# Editing a minibinder against a Comamonas fucosyltransferase

The target is 4-alpha-L-fucosyltransferase from Comamonas, possibly a single domain of it.

Target sequence: MNTDIMRVEFSHHIDASEADAEGFYEYYYEYDIYRFTLGGLSLVVRSYSDTWEQASVLRLEEAGKSRPLQPKDLKMPLVQQAREHLQSLGKQELRWFNPRHARYDPL

Starting binder sequence: MSERKPEAYVILSSAEIVEKLMDIVRDLLYYAEDDDEYEYVKGLLEDVLLDLFGEPLIREAGISEDDYEEAVEDIADEMAEEIIEELEEEEEED

Backbone model:
């Protein structure tokens, strides 16, 4: 059993088009990705730089497959520990993408 | 016959309209009279999850289309079970 300590991986991303002749972007997204791993299961969270106090839980990953979270998943140790870590960073507005409503709900 | 952009089709479905559609599917599950009818209606729920909710969730959550299709049956099963339990609890309170 190798589930004792959650691993946290962090990466920073800028996903942008090239600027047009007038200097405008068609799109510009700057965000952080947190990947929390416990016992072979990973939780992926995104936090946009211009709303850094917010974080959005996107998906679960296991053995190379992804799935959305369901309400029952919110109780798992991975999600609880990830919530605590994000809160320690000052992330006060935590939400998750609920597939049953096709929208973000509060975590 | 013209090919429509996927985003244009999603834009035709507002969150409020989709929520109303889900209410209808929920009622159909509750009133299903046998296992065949129940499975048929659950298939409609899967279709809504795939056709109306799938593209936003795939794009937003970063889940591959194949992975989402695999998850839809489990999501529909959990929703159906919870819907029936909620309706039975309401009947007991009365």
């Amino acid at each position: 059993m190798n589930t004792d300590i959650m691993r946290v991986e962090f990466s920073h991303h800028i996903d942008a088009s090239e600027a047009d002749a007038e200097g405008f972007y068609e799109y510009y997204y700057e965000y952080d990705i947190y990947r929390f791993t416990l016992g072979g299961l990973s939780l992926v969270v995104r936090s946009y730089s211009d709303t850094w106090e917010q974080a959005s839980v996107l998906r679960l990953e296991e053995a190379g497959k992804s799935r959305p979270l369901q309400p029952k998943d919110l109780k798992m140790p991975l999600v609880q520990q990830a919530r605590e870590h994000l809160q320690s960073l000052g992330k006060q507005e935590l939400r998750w993408f609920n597939p049953r409503h096709a929208r973000y709900d509060p975590l | 016959m013209s090919e429509r952009k996927p985003e244009a089709y999603v834009i035709l479905s507002s969150a409020e309209i989709v929520e109303k559609l889900m209410d209808i599917v929920r009622d159909l599950l509750y009133y299903a009279e046998d296992d065949d009818e129940y499975e048929y209606v659950k298939g409609l729920l899967e279709d809504v999850l795939l056709d109306l909710f799938g593209e936003p969730l795939i794009r937003e959550a970063g889940i591959s289309e194949d992975d989402y299709e695999e998850a839809v049956e489990d999501i529909a099963d959990e929703m159906a079970e919870e819907i029936i339990e909620e309706l039975e609890e309401e009947e007991e309170e009365d």

Every structure and every effect on binding described here is predicted by computation, not measured.

## Helix 1 and helix 3

What happens when the starting binder, our first template, takes E7→D, V18→L and A71→M?

Predicted affinity is far lower, and the candidate cannot be placed on the target with confidence. In the template, E7 and V18 of helix 1 make no lasting contact, while A71 of helix 3 just grazes the target's R67 and P68. Methionine may be too bulky there, but the edits cannot be separated.

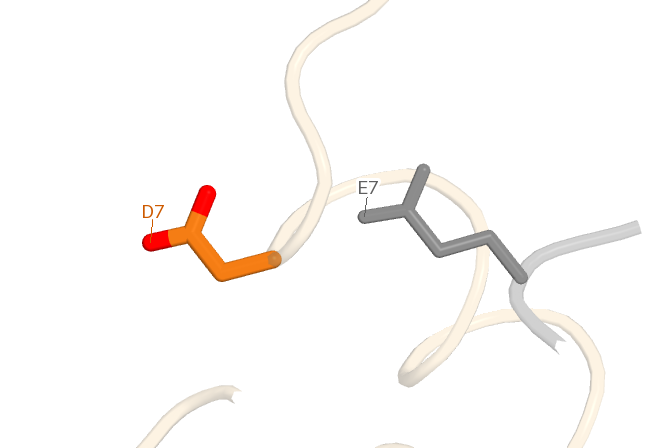
E7→D laid onto the template's pose, with the old side chain gray and the new one orange; target residues, blue in these close-ups, are too distant to appear. The close-ups each come from a single predicted structure, whose polar contacts are dashed; the discussion ignores those that don't recur across predictions.

How does E78→D alone compare?

Predicted affinity is about the same, so the template stays. E78, in helix 3, packs against the target's Q70 and K72 and forms a salt bridge with K72. The shorter aspartate loses the packing but keeps the bridge, suggesting that charge matters more here than length.

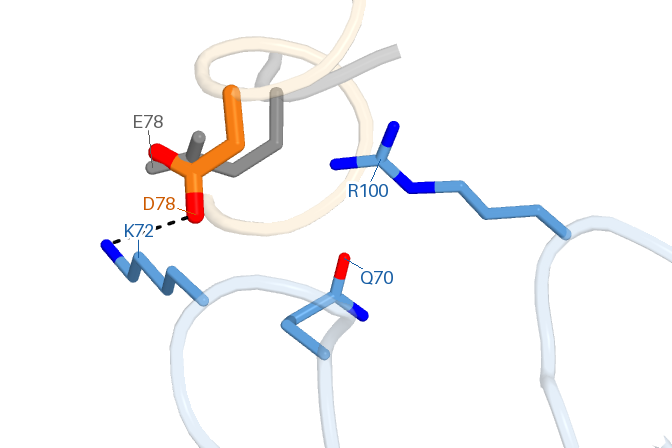
E78→D with the target's Q70, K72 and R100.

What does E82→W do, one helical turn further on?

It is predicted to weaken binding. E82 forms a salt bridge with the target's R100, whereas tryptophan only packs against it. The pose shifts: the binder's K5 and E7 find new partners, but its F53 loses target R100 and H101, and its L57 loses target P68. The lost charge pair and the added bulk could both contribute.

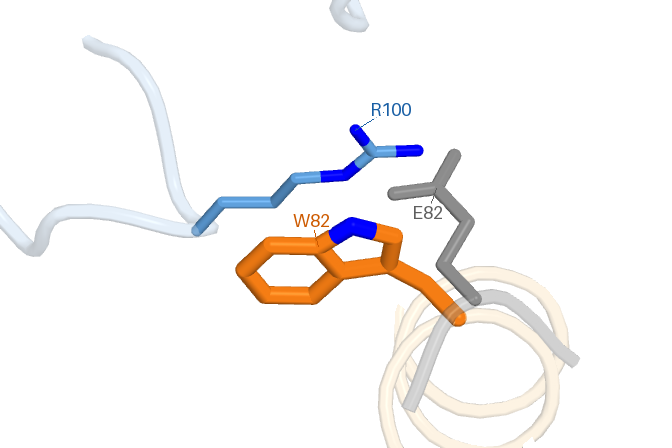
E82→W with the target's R100.

What about I11→L, A15→S and G62→L together?

This combination is predicted to impair binding. In helix 1, both new side chains brush the target's R103, and L11 also its Y104, where the old ones had no steady contact. Loop position 62 merely grazes target R59 before and after. The binder's I75 gains target P68, but its F53 again leaves target R100 and H101. No single edit can be blamed.

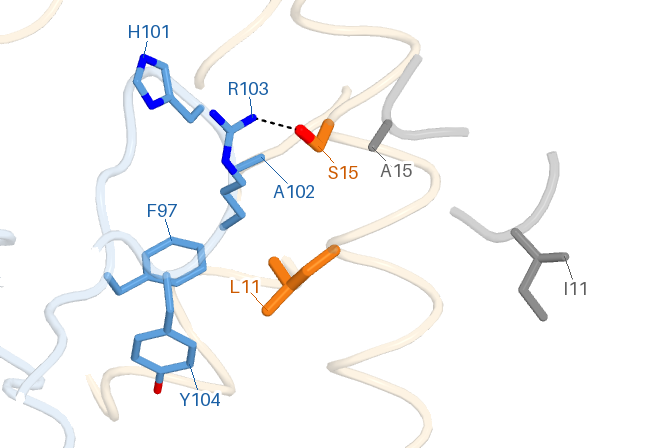
A15→S and I11→L with the target's F97, H101, A102, R103 and Y104.

## Helix 2, the following loop and their neighbors

How does a candidate with V18→L, M22→R and A61→L fare?

Its predicted affinity is higher, and it becomes the template. L18 packs on the target's H101 and A102, which valine did not steadily reach. In helix 2, L61 retains alanine's packing on target L58 and backbone hydrogen bond to target R59, and adds target F97. Position 22 has no steady contact either way.

The binder's E78 also gains a salt bridge with target R100, although its F53 and L57 give up some packing. The leucines plausibly fill nonpolar space that smaller residues left open, but the credit belongs to the set.

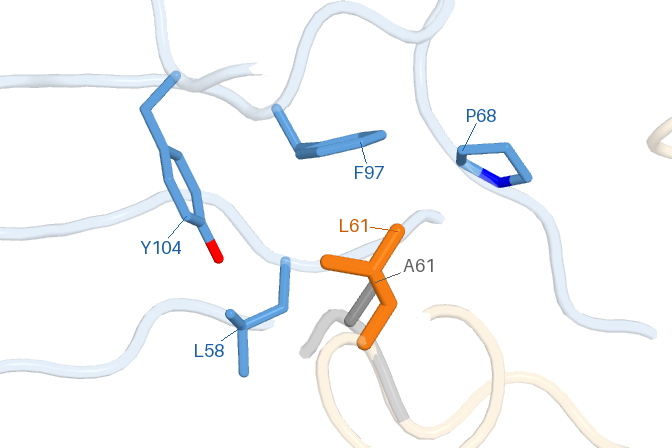
A61→L with the target's L58, P68, F97 and Y104.

What follows from L57→I, S64→L and E78→I on this template?

Predicted affinity is lower, and the edits are dropped. Position 57 still packs on the target's F97, and loop position 64 keeps its backbone hydrogen bond to target S66. I78 packs on target Q70 and R100 but cannot make glutamate's salt bridges with target K72 and R100. Removing an acid from between basic residues is the likeliest cost, though it is not tested alone.

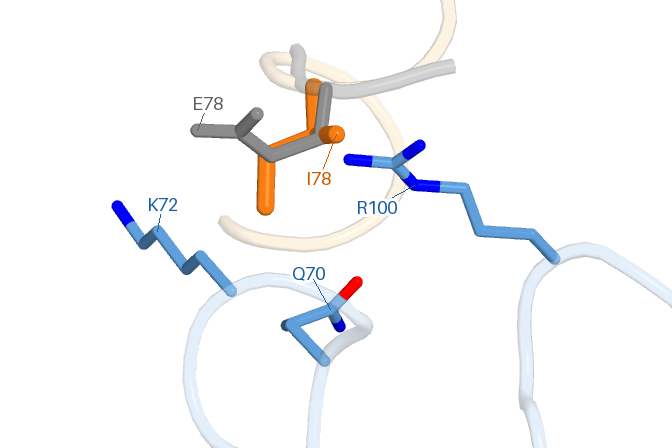
E78→I with the target's Q70, K72 and R100.

What is the effect of I63→D?

The edit is predicted to weaken binding severely, leaving no reliable pose. I63 sits in the loop between helices 2 and 3 and packs on the target's R67 and P68. Aspartate might seem a match for the arginine, but the site probably needs a nonpolar side chain against the proline ring and the arginine's carbon chain.

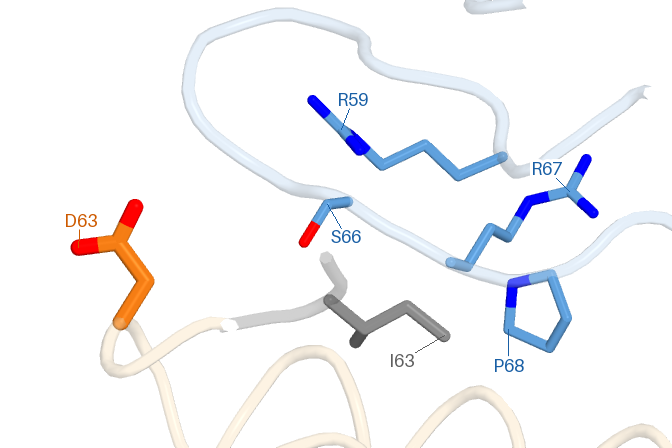
I63→D laid onto the template's pose, with the target's R59, S66, R67 and P68.

And I63→Q?

Predicted affinity is again far lower, with no dependable pose. Glutamine is neutral and longer than aspartate, so charge alone cannot explain both results. The shared loss of isoleucine's branched, hydrophobic packing on target R67 and P68 fits better.

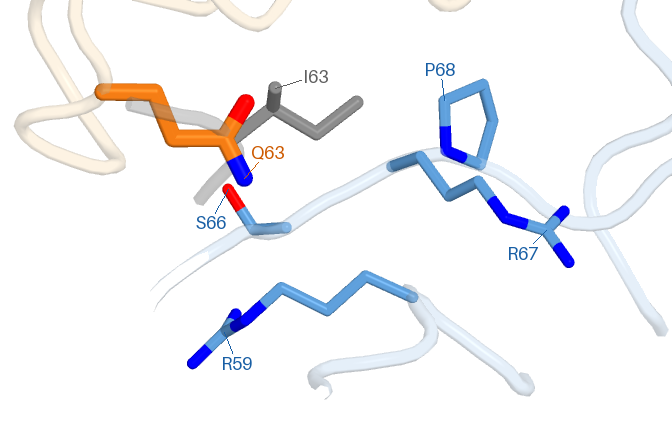
I63→Q laid onto the template's pose, with the target's R59, S66, R67 and P68.

## The contacts with target K65–K72 and F97–Y104

Where do R4→E, L18→K and D67→S lead?

They are predicted to impair binding greatly, and the pose shifts. Position 4 only skims the target's Y29 in either form. K18 keeps target A102 but loses H101, and brings a positive charge near the target's R100 and R103. In helix 3, S67 keeps a hydrogen bond to the backbone of target S66 and packs on target R67, but loses aspartate's other bond to S66 and its packing on target K65. The binder's E70 and E78 lose their bridges to target K65 and K72. Either K18 or S67 could plausibly be responsible.

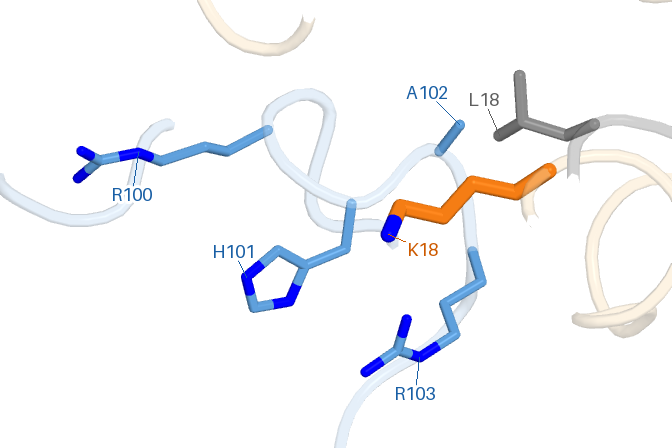
L18→K with the target's R100, H101, A102 and R103, the old binder laid onto the new pose.

What does A71→P do by itself?

Predicted affinity is lower. Proline packs on the target's R67 and P68, which alanine only grazed, but the binder's E78 comes away from target Q70. Proline lacks the backbone NH that a helix uses for hydrogen bonding, so strain in helix 3 may outweigh the closer contact.

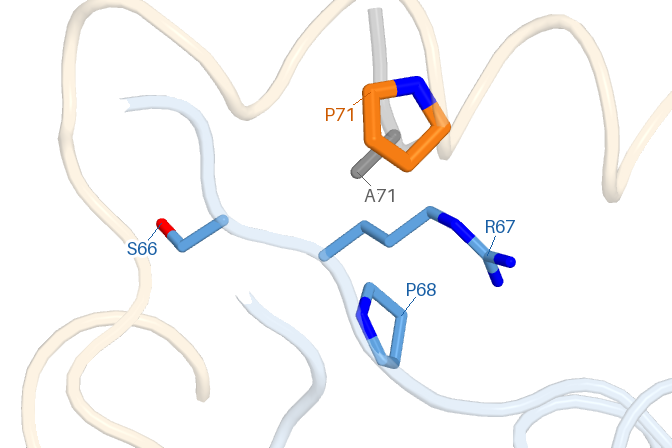
A71→P with the target's S66, R67 and P68.

How do P6→E, D47→I and A71→M fare together?

A large drop in affinity is predicted. E6 just reaches the target's Y29, and position 47 stays out of contact. M71 packs on target P68, while the binder's I63 loses that same proline, its S64 loses target S66 and its E78 loses target Q70. Methionine may be crowding out better contacts, a loss that the binder's new R4 bridge to target D50 does not appear to repay.

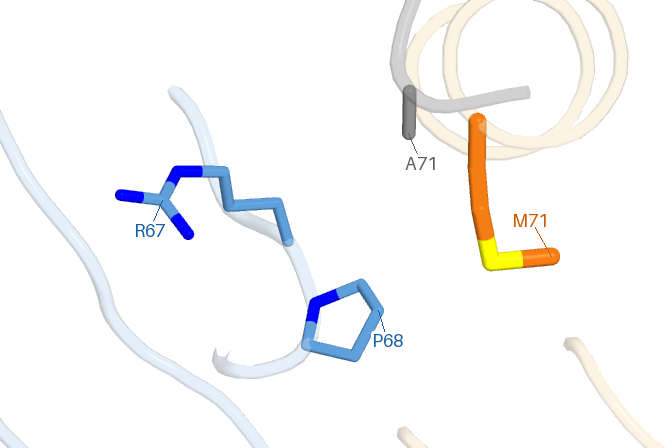
A71→M with the target's R67 and P68.

What comes of L57→Y?

This edit is predicted to strengthen binding, and the candidate becomes the template. L57, in helix 2, packs only on the target's F97. Tyrosine keeps that contact, extends to target P99 and A102, and hydrogen-bonds to the backbone of P99. A broad ring with a polar tip seems well suited to a nonpolar patch edged by exposed backbone. The binder's R22, E60 and L61 also gain packing on target H101, Y104 and P68, respectively, while its S64 loses the bond to target S66.

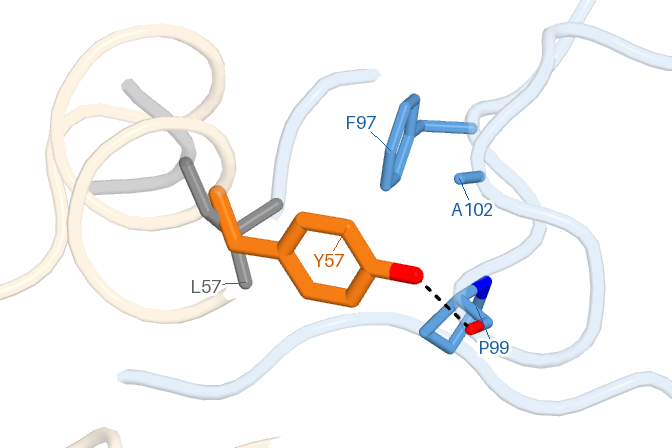
L57→Y with the target's F97, P99 and A102.

What if this template takes E3→K, A15→S and A71→M?

Predicted affinity is much lower. Position 3 stays clear of the target. A15 packs on target A102, whereas serine only brushes H101, A102 and R103. M71 again lies on target P68, and the binder's Y57 loses both its packing and its hydrogen bond at target P99. Methionine might be propping the surfaces apart, though it does not act alone.

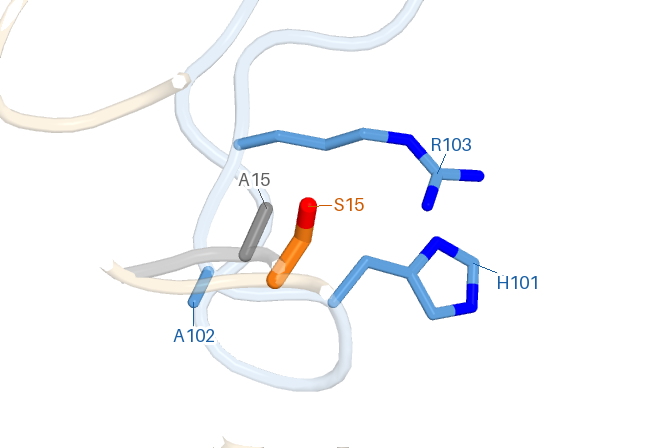
A15→S with the target's H101, A102 and R103.

And if it takes I11→L, G62→L and A71→M?

These edits are also predicted to impair binding sharply. Position 11 trades the target's F97 for Y104, L62 gains packing on target L58 and a backbone hydrogen bond to target R59, and M71 meets target P68. Yet the binder's Y57 again lets go of target P99, and its R22 of target H101. The repeated pattern points toward the shared methionine.

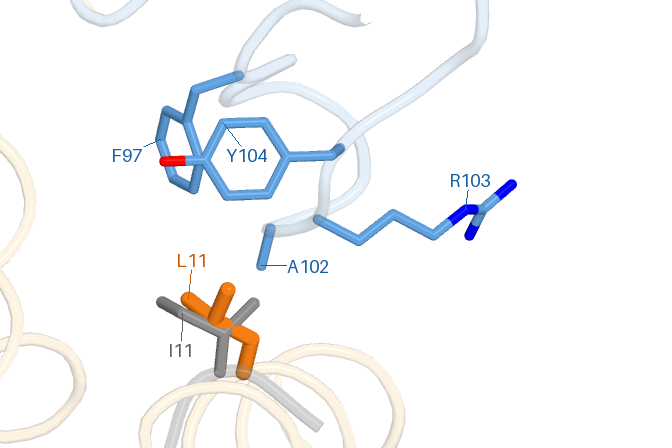
I11→L with the target's F97, A102, R103 and Y104.

## Helix 1 and the outer contacts of the interface

How does the combination E7→D, A15→S and L52→I compare?

Predicted affinity hardly changes, and the template stays. E7 now has a salt bridge with the target's R46 and a hydrogen bond to its Y48, and the shorter aspartate loses both. S15 keeps the packing on target A102 and adds a hydrogen bond to the backbone of target H101. Position 52 makes no steady contact. Loss and gain may cancel, or both may be minor.

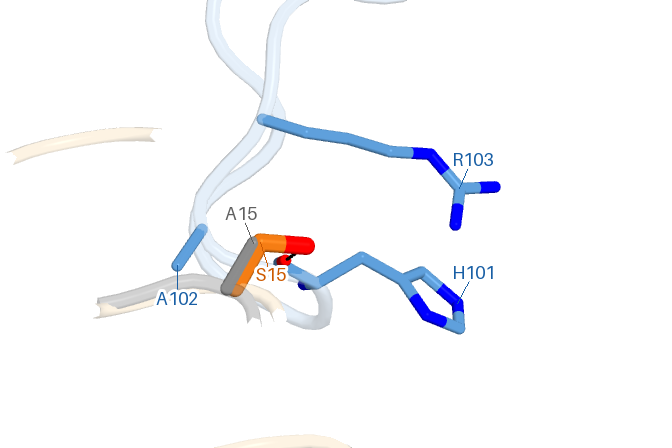
A15→S with the target's H101, A102 and R103.

What does I11→L do alone?

It leaves predicted affinity essentially unchanged and is not adopted. Leucine packs on the target's F97, as isoleucine does, and adds Y104. Either shape seems to fit, which suggests that the large loss when it accompanied G62→L and A71→M came from one or both of those edits.

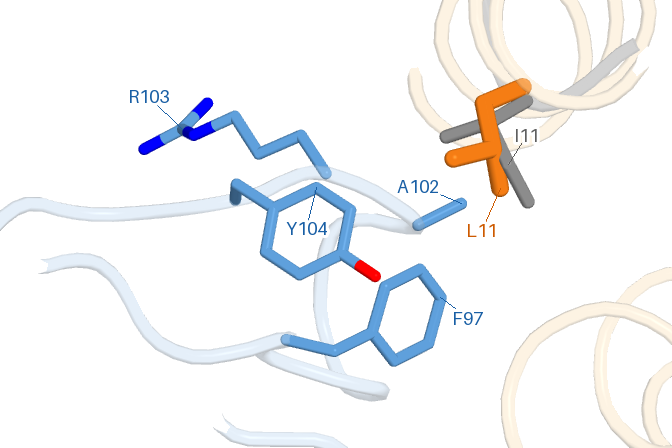
I11→L with the target's F97, A102, R103 and Y104.

What about L44→V, A71→M and E78→D?

The set is predicted to weaken binding substantially. Position 44 remains out of contact, and M71 packs on the target's P68. D78 keeps only its packing on target R100, losing target Q70 and the bridges to K72 and R100. The binder's I11, A15 and R22 lose packing too. Since E78→D was tolerated in the starting binder, methionine is again the stronger suspect.

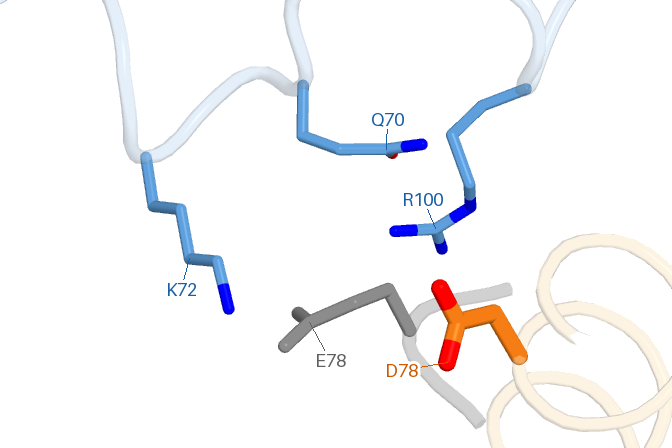
E78→D with the target's Q70, K72 and R100.

What happens with L18→Y, E60→Y and E78→Y?

Predicted affinity is far lower, and no trustworthy pose emerges. In the template, L18 packs on the target's H101 and A102, E60 pairs with target R46 and hydrogen-bonds to target Y104, and E78 bridges to target K72 and R100. The tyrosines remove charge pairs and add bulk, but without a pose their separate effects are unknown.

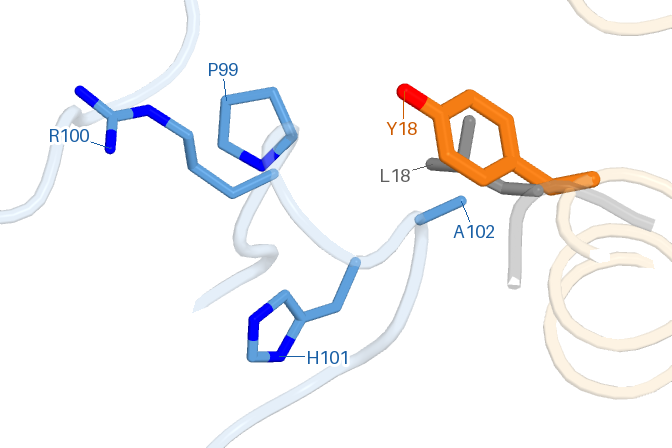
L18→Y laid onto the template's pose, with the target's P99, R100, H101 and A102.

## The whole interface

The best design is the template carrying V18→L, M22→R, A61→L and L57→Y. Its interface is modelled with confidence, and its predicted affinity is far higher than that of the starting binder.

Final binder sequence: MSERKPEAYVILSSAEILEKLRDIVRDLLYYAEDDDEYEYVKGLLEDVLLDLFGEPYIRELGISEDDYEEAVEDIADEMAEEIIEELEEEEEED

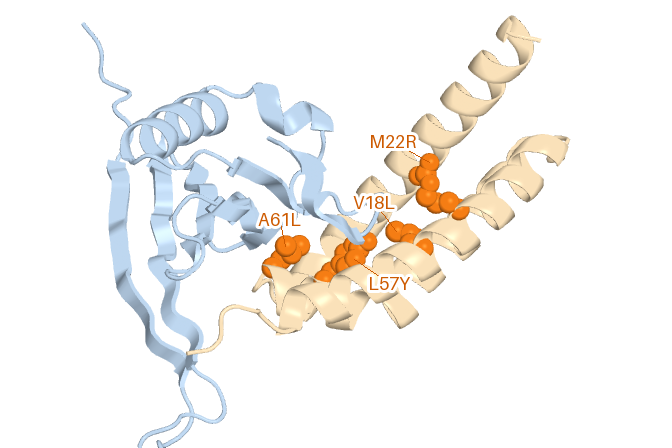
The final complex, with the target pale blue, the binder pale orange and side chains that differ from the start as orange spheres.

The predictions favor nonpolar cover for the target's L58, P68, F97, P99 and A102. On the binder, the clearest evidence is for tyrosine at 57, which both packs and hydrogen-bonds, and isoleucine at 63. Leucines at 18 and 61 extend this surface, though they were introduced together with R22, and position 11 accepts isoleucine or leucine.

Around that core, the predictions favor acids facing the target's basic residues: binder E78 toward K72 and R100, E60 toward R46, and D67 and E70 toward K65. Their individual worth is less certain, and the bridge from binder E7 appears dispensable when A15→S and L52→I accompany its loss.

On the binder, the predictions argue against polar residues at 63, tryptophan at 82 and, more tentatively, uncharged residues at 78 or lysine at 18. They favor keeping alanine at 71: proline lowers predicted affinity, and every candidate with methionine there is predicted to bind far more weakly, although that edit never appears alone.